Tuning a minibinder against a Bacillales GGDEF domain-containing protein

The target was a GGDEF domain-containing protein from Bacillales.

Target sequence: MALSLARGGAEFPTPNRRLFHDRFKQAIKEAERYGRKMAVLYMDMDKFKSINDTLGHDVGDELLKQVAERVSGCLRESDLFARQGGDEFTILLAEIRDEQDAIEVAHRILSSLQEPWKIREHIFTTTSSLGVSFYPSDAITRRTLVKYADDALYDAKQSGKNNVKIYSQRLETISEKA

Starting minibinder sequence: NEEELEQILNKIILYIKPVIKYAKILRRLIKNGASEEEISIVRDALISAINSLIDLIRKYKEKLQ

Modelled complex:
Amino acid sequence: MALSLARGGAEFPTPNRRLFHDRFKQAIKEAERYGRKMAVLYMDMDKFKSINDTLGHDVGDELLKQVAERVSGCLRESDLFARQGGDEFTILLAEIRDEQDAIEVAHRILSSLQEPWKIREHIFTTTSSLGVSFYPSDAITRRTLVKYADDALYDAKQSGKNNVKIYSQRLETISEKA
Amino acid sequence: NEEELEQILNKIILYIKPVIKYAKILRRLIKNGASEEEISIVRDALISAINSLIDLIRKYKEKLQ
Repeated sequence: MALSLARGGAEFPTPNRRLFHDRFKQAIKEAERYGRKMAVLYMDMDKFKSINDTLGHDVGDELLKQVAERVSGCLRESDLFARQGGDEFTILLAEIRDEQDAIEVAHRILSSLQEPWKIREHIFTTTSSLGVSFYPSDAITRRTLVKYADDALYDAKQSGKNNVKIYSQRLETISEKA
Repeated sequence: NEEELEQILNKIILYIKPVIKYAKILRRLIKNGASEEEISIVRDALISAINSLIDLIRKYKEKLQ
């Protein structure tokens, strides 16, 4: 039930955000109980406003639906996926073995969303940017995990977009540079 | 009560992990003369991790006494 809503994609603005929140809280309880590691990915589509302005909101709406389909194809049944609003999405990888697992998923999503889009009569390409935070190594609460993933997304967008940035790696780079 | 205590201890151990991580990073930045901006970012992360641990300990303090 919760997994089908998470995989349902772009049609869930406000109710799916609350449902995502509740499912996230449950996933944290399970991760604590079973000693699991998790990753939070925060994502947006590069140039989404330009696509809307140039090709129209109908194309933009269809793009978000197809984004949800492609992202869902990269995720497992236990993973959660929700639209936060506009072209922003949050993904919870509910069980990872290590941080490299999450990085591989993030790159699969990046690559999948970079493939050409065919929507109505339009064929175009675009890219996405992703930020990643890790439970429990970065934070142990939902709010902080999402905040840190969002901070990493901001860095991805400032670093040229079409990339993945990891919250903990940013902090490690600062430490090693000094 | 014994199982409940074990769960509390496991949570404390879990919440300490980011505190240790950010404390180590911050110590290294200060030793190496990093900028105030860089230090501020890690200091904020450390404070957030500490506040989470404090809230947890405060919640369960009576059960540990």

Every structure and binding outcome here came from a computed prediction of the interface, not from a measurement.

The first mutant changed Ala45 to Met in the binder's second helix, and it was predicted to be a weaker hit than the starting design, which remained the current lead. Alanine had only grazed the target's Tyr148 and Tyr167. The mutant could not be placed reliably on the target, but methionine may have been too long to fit beside those rings.

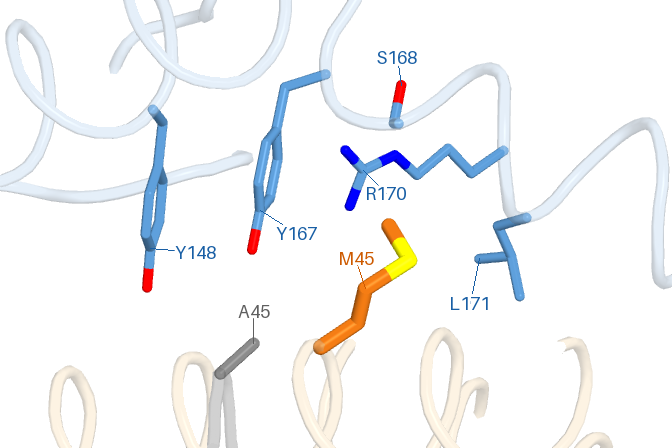
Ala45 to Met, with the old side chain in gray, the new one in orange and target residues, including Tyr148 and Tyr167, in blue. Dashes in these pictures mark polar contacts in a single prediction; the description keeps to bonds found in a majority of the models.

With Ile25 to Arg, Arg28 to Gln and Ala34 to Gly, the predicted interaction suffered. In the binder's first helix, Ile25 had brushed the target's Leu171 and Ser175, and Arg28 had brushed that same serine, while Ala34 in the connecting loop lay near target Ala178. No dependable model emerged. A charge beside a leucine could be costly, though the blame could not be assigned to one substitution.

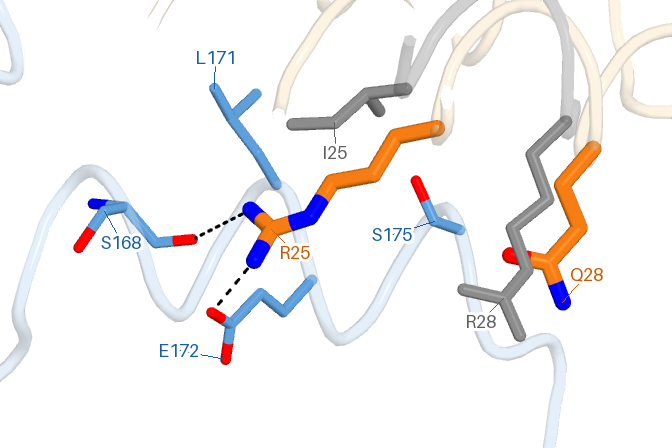
Ile25 to Arg and Arg28 to Gln, near target Leu171, Glu172 and Ser175.

Relative to the current lead, Tyr15 to Phe, Tyr22 to Lys and Val42 to Met together seemed to disfavor complex formation in the prediction. The binder's Tyr22 had hydrogen-bonded to the backbone of target Asp138 and nestled against that residue, Tyr167 and Leu171. Binder Tyr15 had rested on target Ile140, and Val42 had just reached target Leu171. The new contacts were uncertain, but trading a well-packed ring for a flexible lysine was one plausible cost.

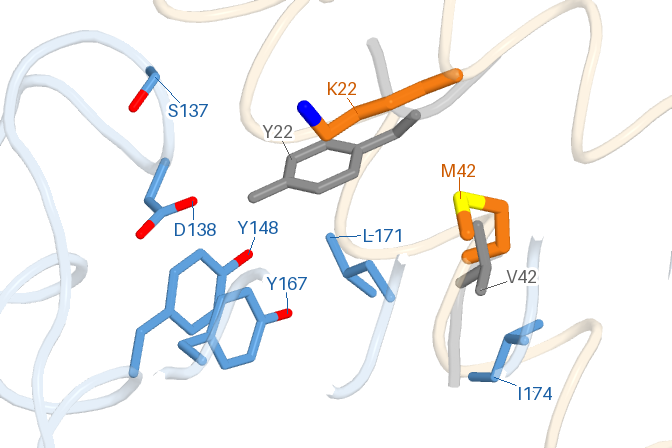
Tyr22 to Lys and Val42 to Met, with target Asp138, Tyr167, Leu171 and Ile174.

The mutant carrying Ser48 to Leu kept about the predicted strength of the current lead and was not adopted. This second-helix serine had made only glancing contact with the target's Thr144 and Tyr148, whereas leucine packed against both. The extra contact brought no evident benefit.

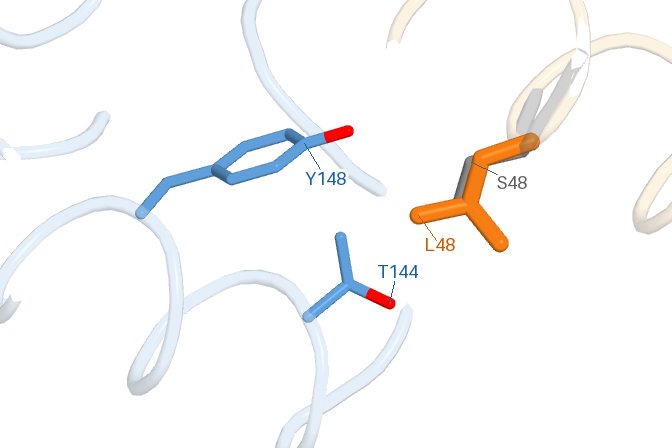
Ser48 to Leu, beside target Thr144 and Tyr148.

A mutant combining Tyr15 to Phe with Ala34 to Lys was predicted to bind less strongly than the current lead. The first substitution removed a hydroxyl from the ring lying on target Ile140, and the second put a long, charged side chain in the loop near target Ala178. Without a trustworthy model of the complex, the contacts did not explain the loss.

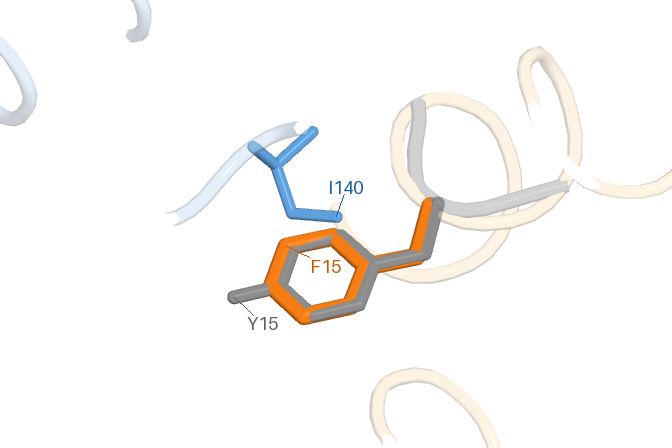
Tyr15 to Phe, beside target Ile140.

The binder with Ser48 to Ala was computed to be a hit comparable to the current lead, which stayed in place. Its position on the target was unresolved, but the result suggested that the serine hydroxyl contributed little near target Thr144 and Tyr148.

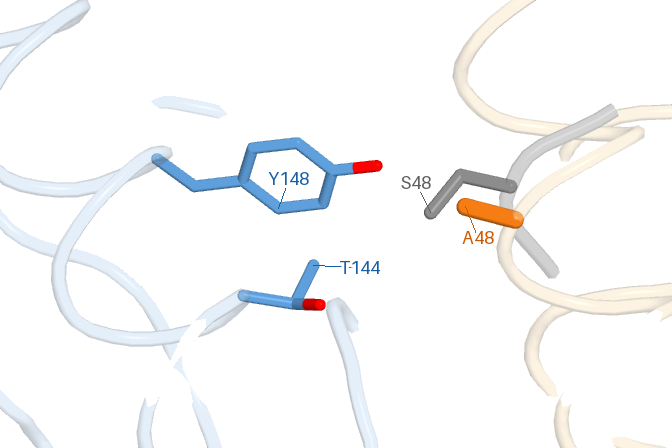
Ser48 to Ala, beside target Thr144 and Tyr148.

Under Lys11 to Arg, Pro18 to Glu and Ser48 to Met, the predicted interaction was essentially unaffected, and none was kept. The binder's Lys11 had formed a salt bridge with target Glu32, and Pro18 had skimmed the target loop from Pro136 to Asp138. Arginine could in principle preserve that charge pairing, although the model was too uncertain to show it.

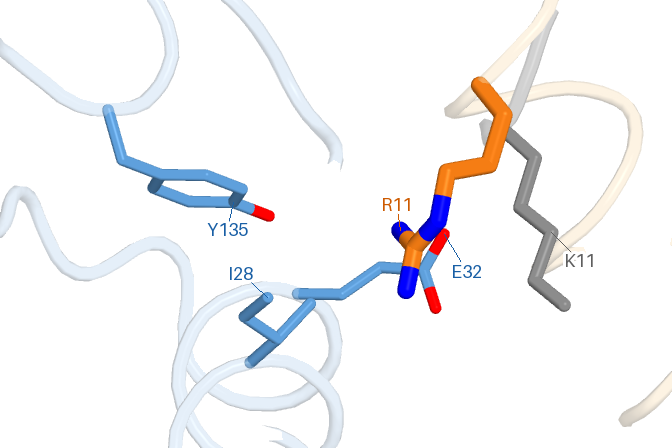
Lys11 to Arg, laid onto the earlier design's pose, with target Ile28, Glu32 and Tyr135.

Tyr22 to Phe with Leu29 to Phe seemed to leave modelled complex formation unchanged, so the current lead stood. Phe22 gave up the hydrogen bond to the target's Asp138 backbone, retained its packing partners and added target Tyr148. Phe29 covered target Ile174 and Ser175, as leucine had, and also reached Leu171. Elsewhere, binder Lys17 met target Pro136 and binder Lys21 hydrogen-bonded to target Ser168. These gains may have offset the lost bond.

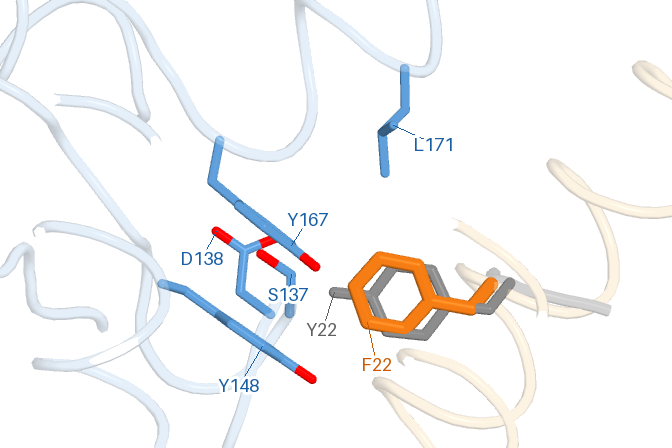
Tyr22 to Phe, among target Asp138, Tyr148, Tyr167 and Leu171.

With Arg28 to Leu and Glu38 to Val, the interaction lost predicted strength against the current lead. The binder's Arg28 had lightly touched target Ser175, and Glu38, in the second helix, had leaned on target Ile174. The mutant's placement was unreliable. Valine's short reach and poorer fit to helices might have mattered, but so might the loss of either charge.

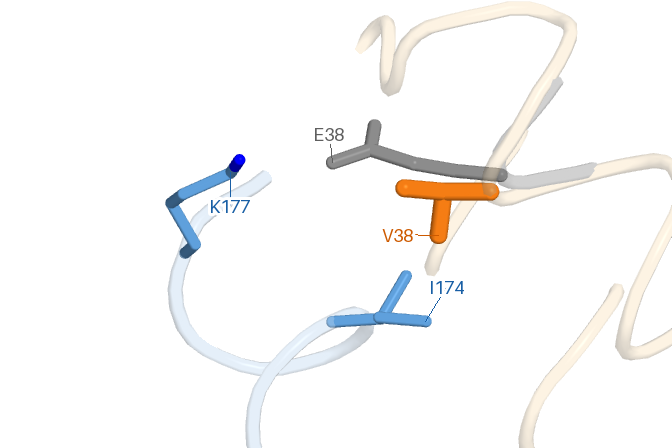
Glu38 to Val, laid onto the earlier design's pose, with target Ile174 and Lys177.

Changing Val42 to Phe alone gave a binder expected to bind less strongly than the current lead. Valine had sat at the edge of target Leu171, and no clear arrangement was found for its replacement. Since the earlier mutant containing Met42 also fell behind, this second-helix position may have had little room for bulk.

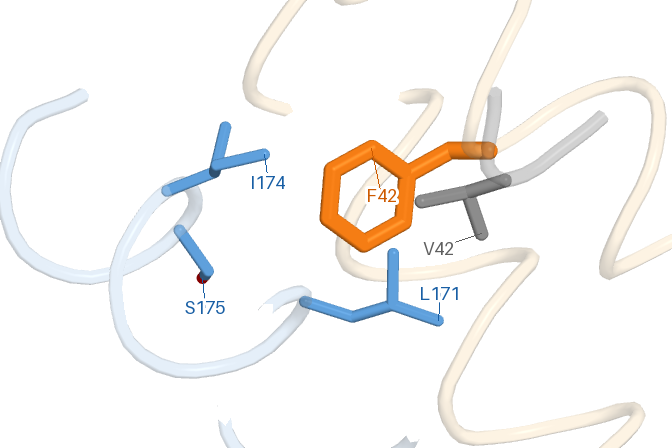
Val42 to Phe, near target Leu171, Ile174 and Ser175.

The binder with Ser52 to Asp was predicted to be a far stronger hit, and it became the current lead. This second-helix serine had scarcely reached target Ile140. Aspartate instead hydrogen-bonded to the target's Thr141 and Thr144 and packed against Thr141, where a loop runs into a helix. A carboxylate is a good acceptor for threonine's hydrogen bonds, so it probably anchored this end of the interface. The binder's first helix gained packing too, with Tyr15, Pro18 and Tyr22 settling on target Thr141, Ile140 and Tyr148, respectively.

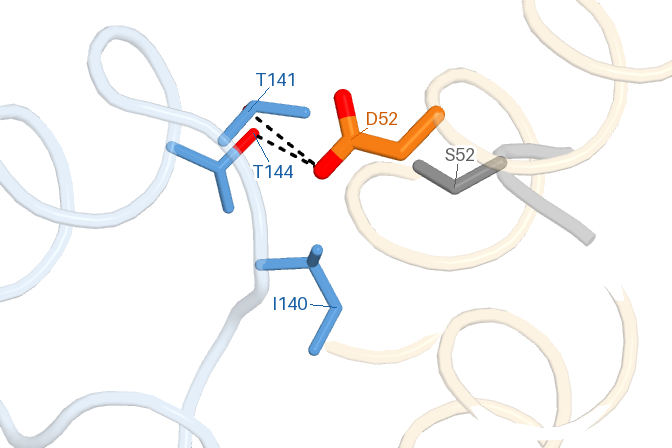
Ser52 to Asp, with target Ile140, Thr141 and Thr144.

When Lys11 to Tyr, Tyr22 to Arg and Ser48 to Val were added to that design, the predicted interaction suffered badly, and all were dropped. Tyr11 exchanged the salt bridge to target Glu32 for contacts with target Gly35, Arg36 and Pro136. Arg22 made a salt bridge to target Asp138 but no longer packed on target Tyr148, and position 48 also loosened its contact with that ring. The whole binder shifted: its Leu14 left target Glu32 and Ile140, its Tyr15 left target Thr141, and its Lys21 paired with target Glu172. The new salt bridges apparently could not repay the disrupted packing.

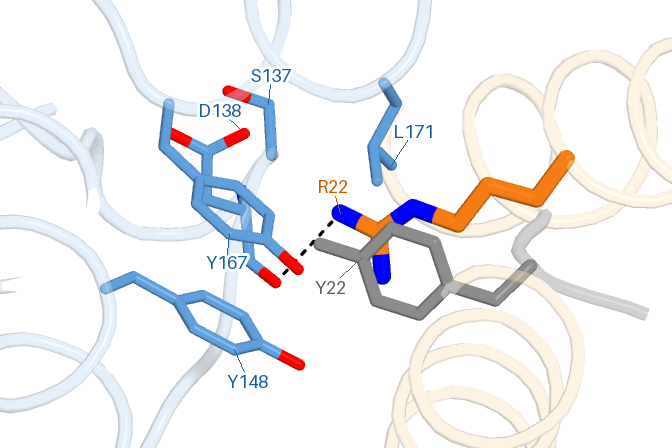
Tyr22 to Arg, among target Asp138, Tyr148, Tyr167 and Leu171.

Relative to the current lead, Tyr22 to His with Ile41 to Phe seemed to favor complex formation greatly in the prediction, and both were carried forward. Histidine kept a ring against target Tyr148 and Leu171, while hydrogen-bonding to target Tyr167 in place of the Asp138 backbone. On the binder's second helix, Ile41 had packed only on target Ile174, whereas Phe41 also spread across Asp151, Tyr167 and Arg170. Binder Ile25 and Ala45 gained packing on target Leu171 and Tyr148, respectively, though binder Lys21 lost a hydrogen bond to target Ser137. The smaller ring at 22 and the broad one at 41 may have complemented each other, but neither was tested alone.

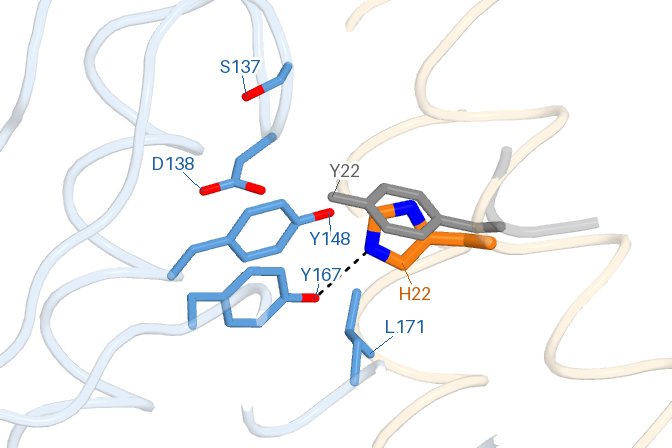
Tyr22 to His, among target Asp138, Tyr148, Tyr167 and Leu171.

The mutant with Leu14 to Val lost predicted strength against the current lead and was set aside. Both side chains packed on target Ile140, so the contacts offered no explanation. Valine is shorter and less suited to a helix, and either property could have contributed.

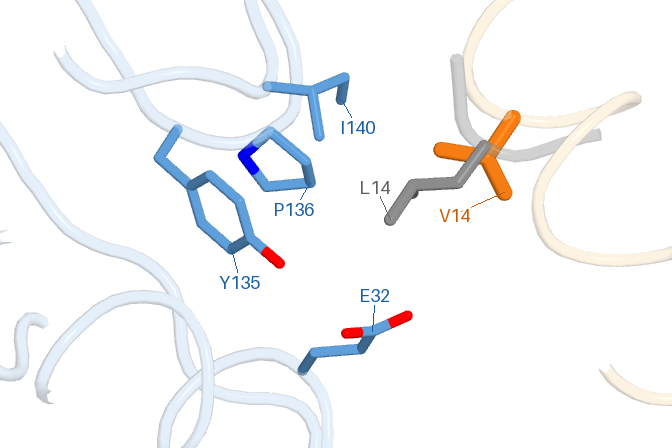
Leu14 to Val, with target Glu32, Pro136 and Ile140.

A mutant combining Tyr15 to Ile, Pro18 to Phe and Glu38 to Asp was predicted to bind more strongly than the current lead, and replaced it. Ile15 held on to target Ile140 but let go of Thr141. Where proline had only skimmed the target loop, Phe18 lay against its Ser137, Asp138 and Ala139, and removing a proline may also have steadied the binder's first helix. Asp38 stayed on target Ile174 and added a salt bridge to target Arg170, which binder Glu37 now paired with as well. Binder His22 lost its packing on target Tyr148, as did Asn32 on target Ala178. The gain could only be credited to the substitutions as a group.

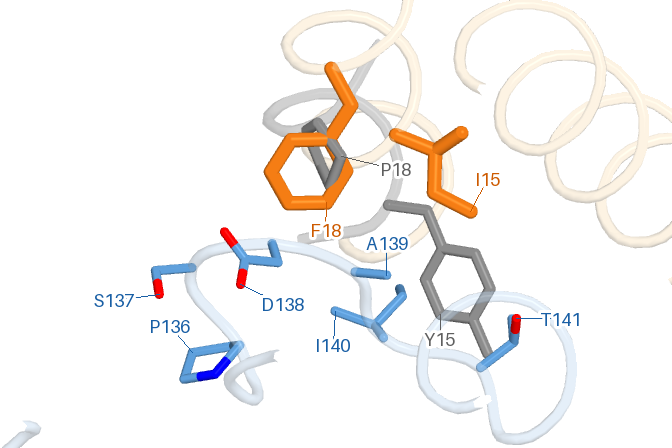
Pro18 to Phe and Tyr15 to Ile, along the target loop from Pro136 to Thr141.

That mutant was the best design overall, with far better predicted binding than the start and a confidently modelled interface. It carried Tyr15 to Ile, Pro18 to Phe, Tyr22 to His, Glu38 to Asp, Ile41 to Phe and Ser52 to Asp.

Final sequence: NEEELEQILNKIILIIKFVIKHAKILRRLIKNGASEEDISFVRDALISAINDLIDLIRKYKEKLQ

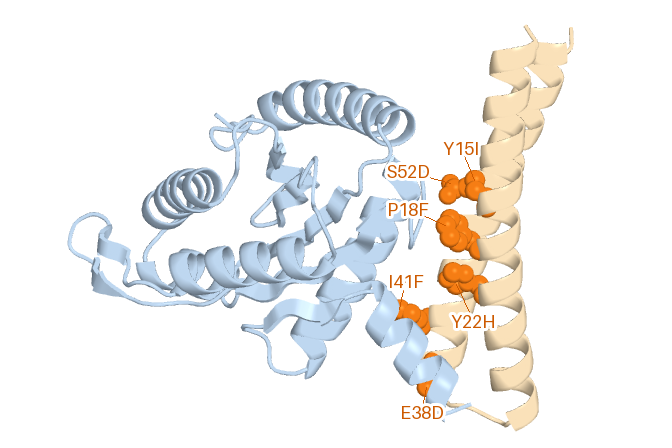
The whole final complex, with the target in pale blue, the binder in pale orange and side chains that differ from the start as orange spheres.

The predictions favored a packed core flanked by acidic side chains. The clearest single lesson was aspartate at binder position 52, which hydrogen-bonded to target Thr141 and Thr144 and, in the final model, joined binder Asp55 in pairing with target Arg143. Binder Glu37 and Asp38 likewise met target Arg170, while binder Lys11 supplied a positive charge for target Glu32. In the core, the favored design had a compact, hydrogen-bonding ring at 22 and a broad aromatic at 41, both against target Tyr167. Hydrophobic side chains at 15 and 18 covered the target loop from Ser137 to Ile140, and those at 25, 29 and 42 lined the target helix bearing Leu171 and Ile174, where binder Arg28 hydrogen-bonded to target Ser175.

The predictions argued against enlarging binder Val42 or Ala45, and against shortening Leu14 to valine. Lysine or arginine at 22 also looked unfavorable, although both appeared only alongside other substitutions. Position 48 tolerated several side chains in the starting design without rewarding any of them.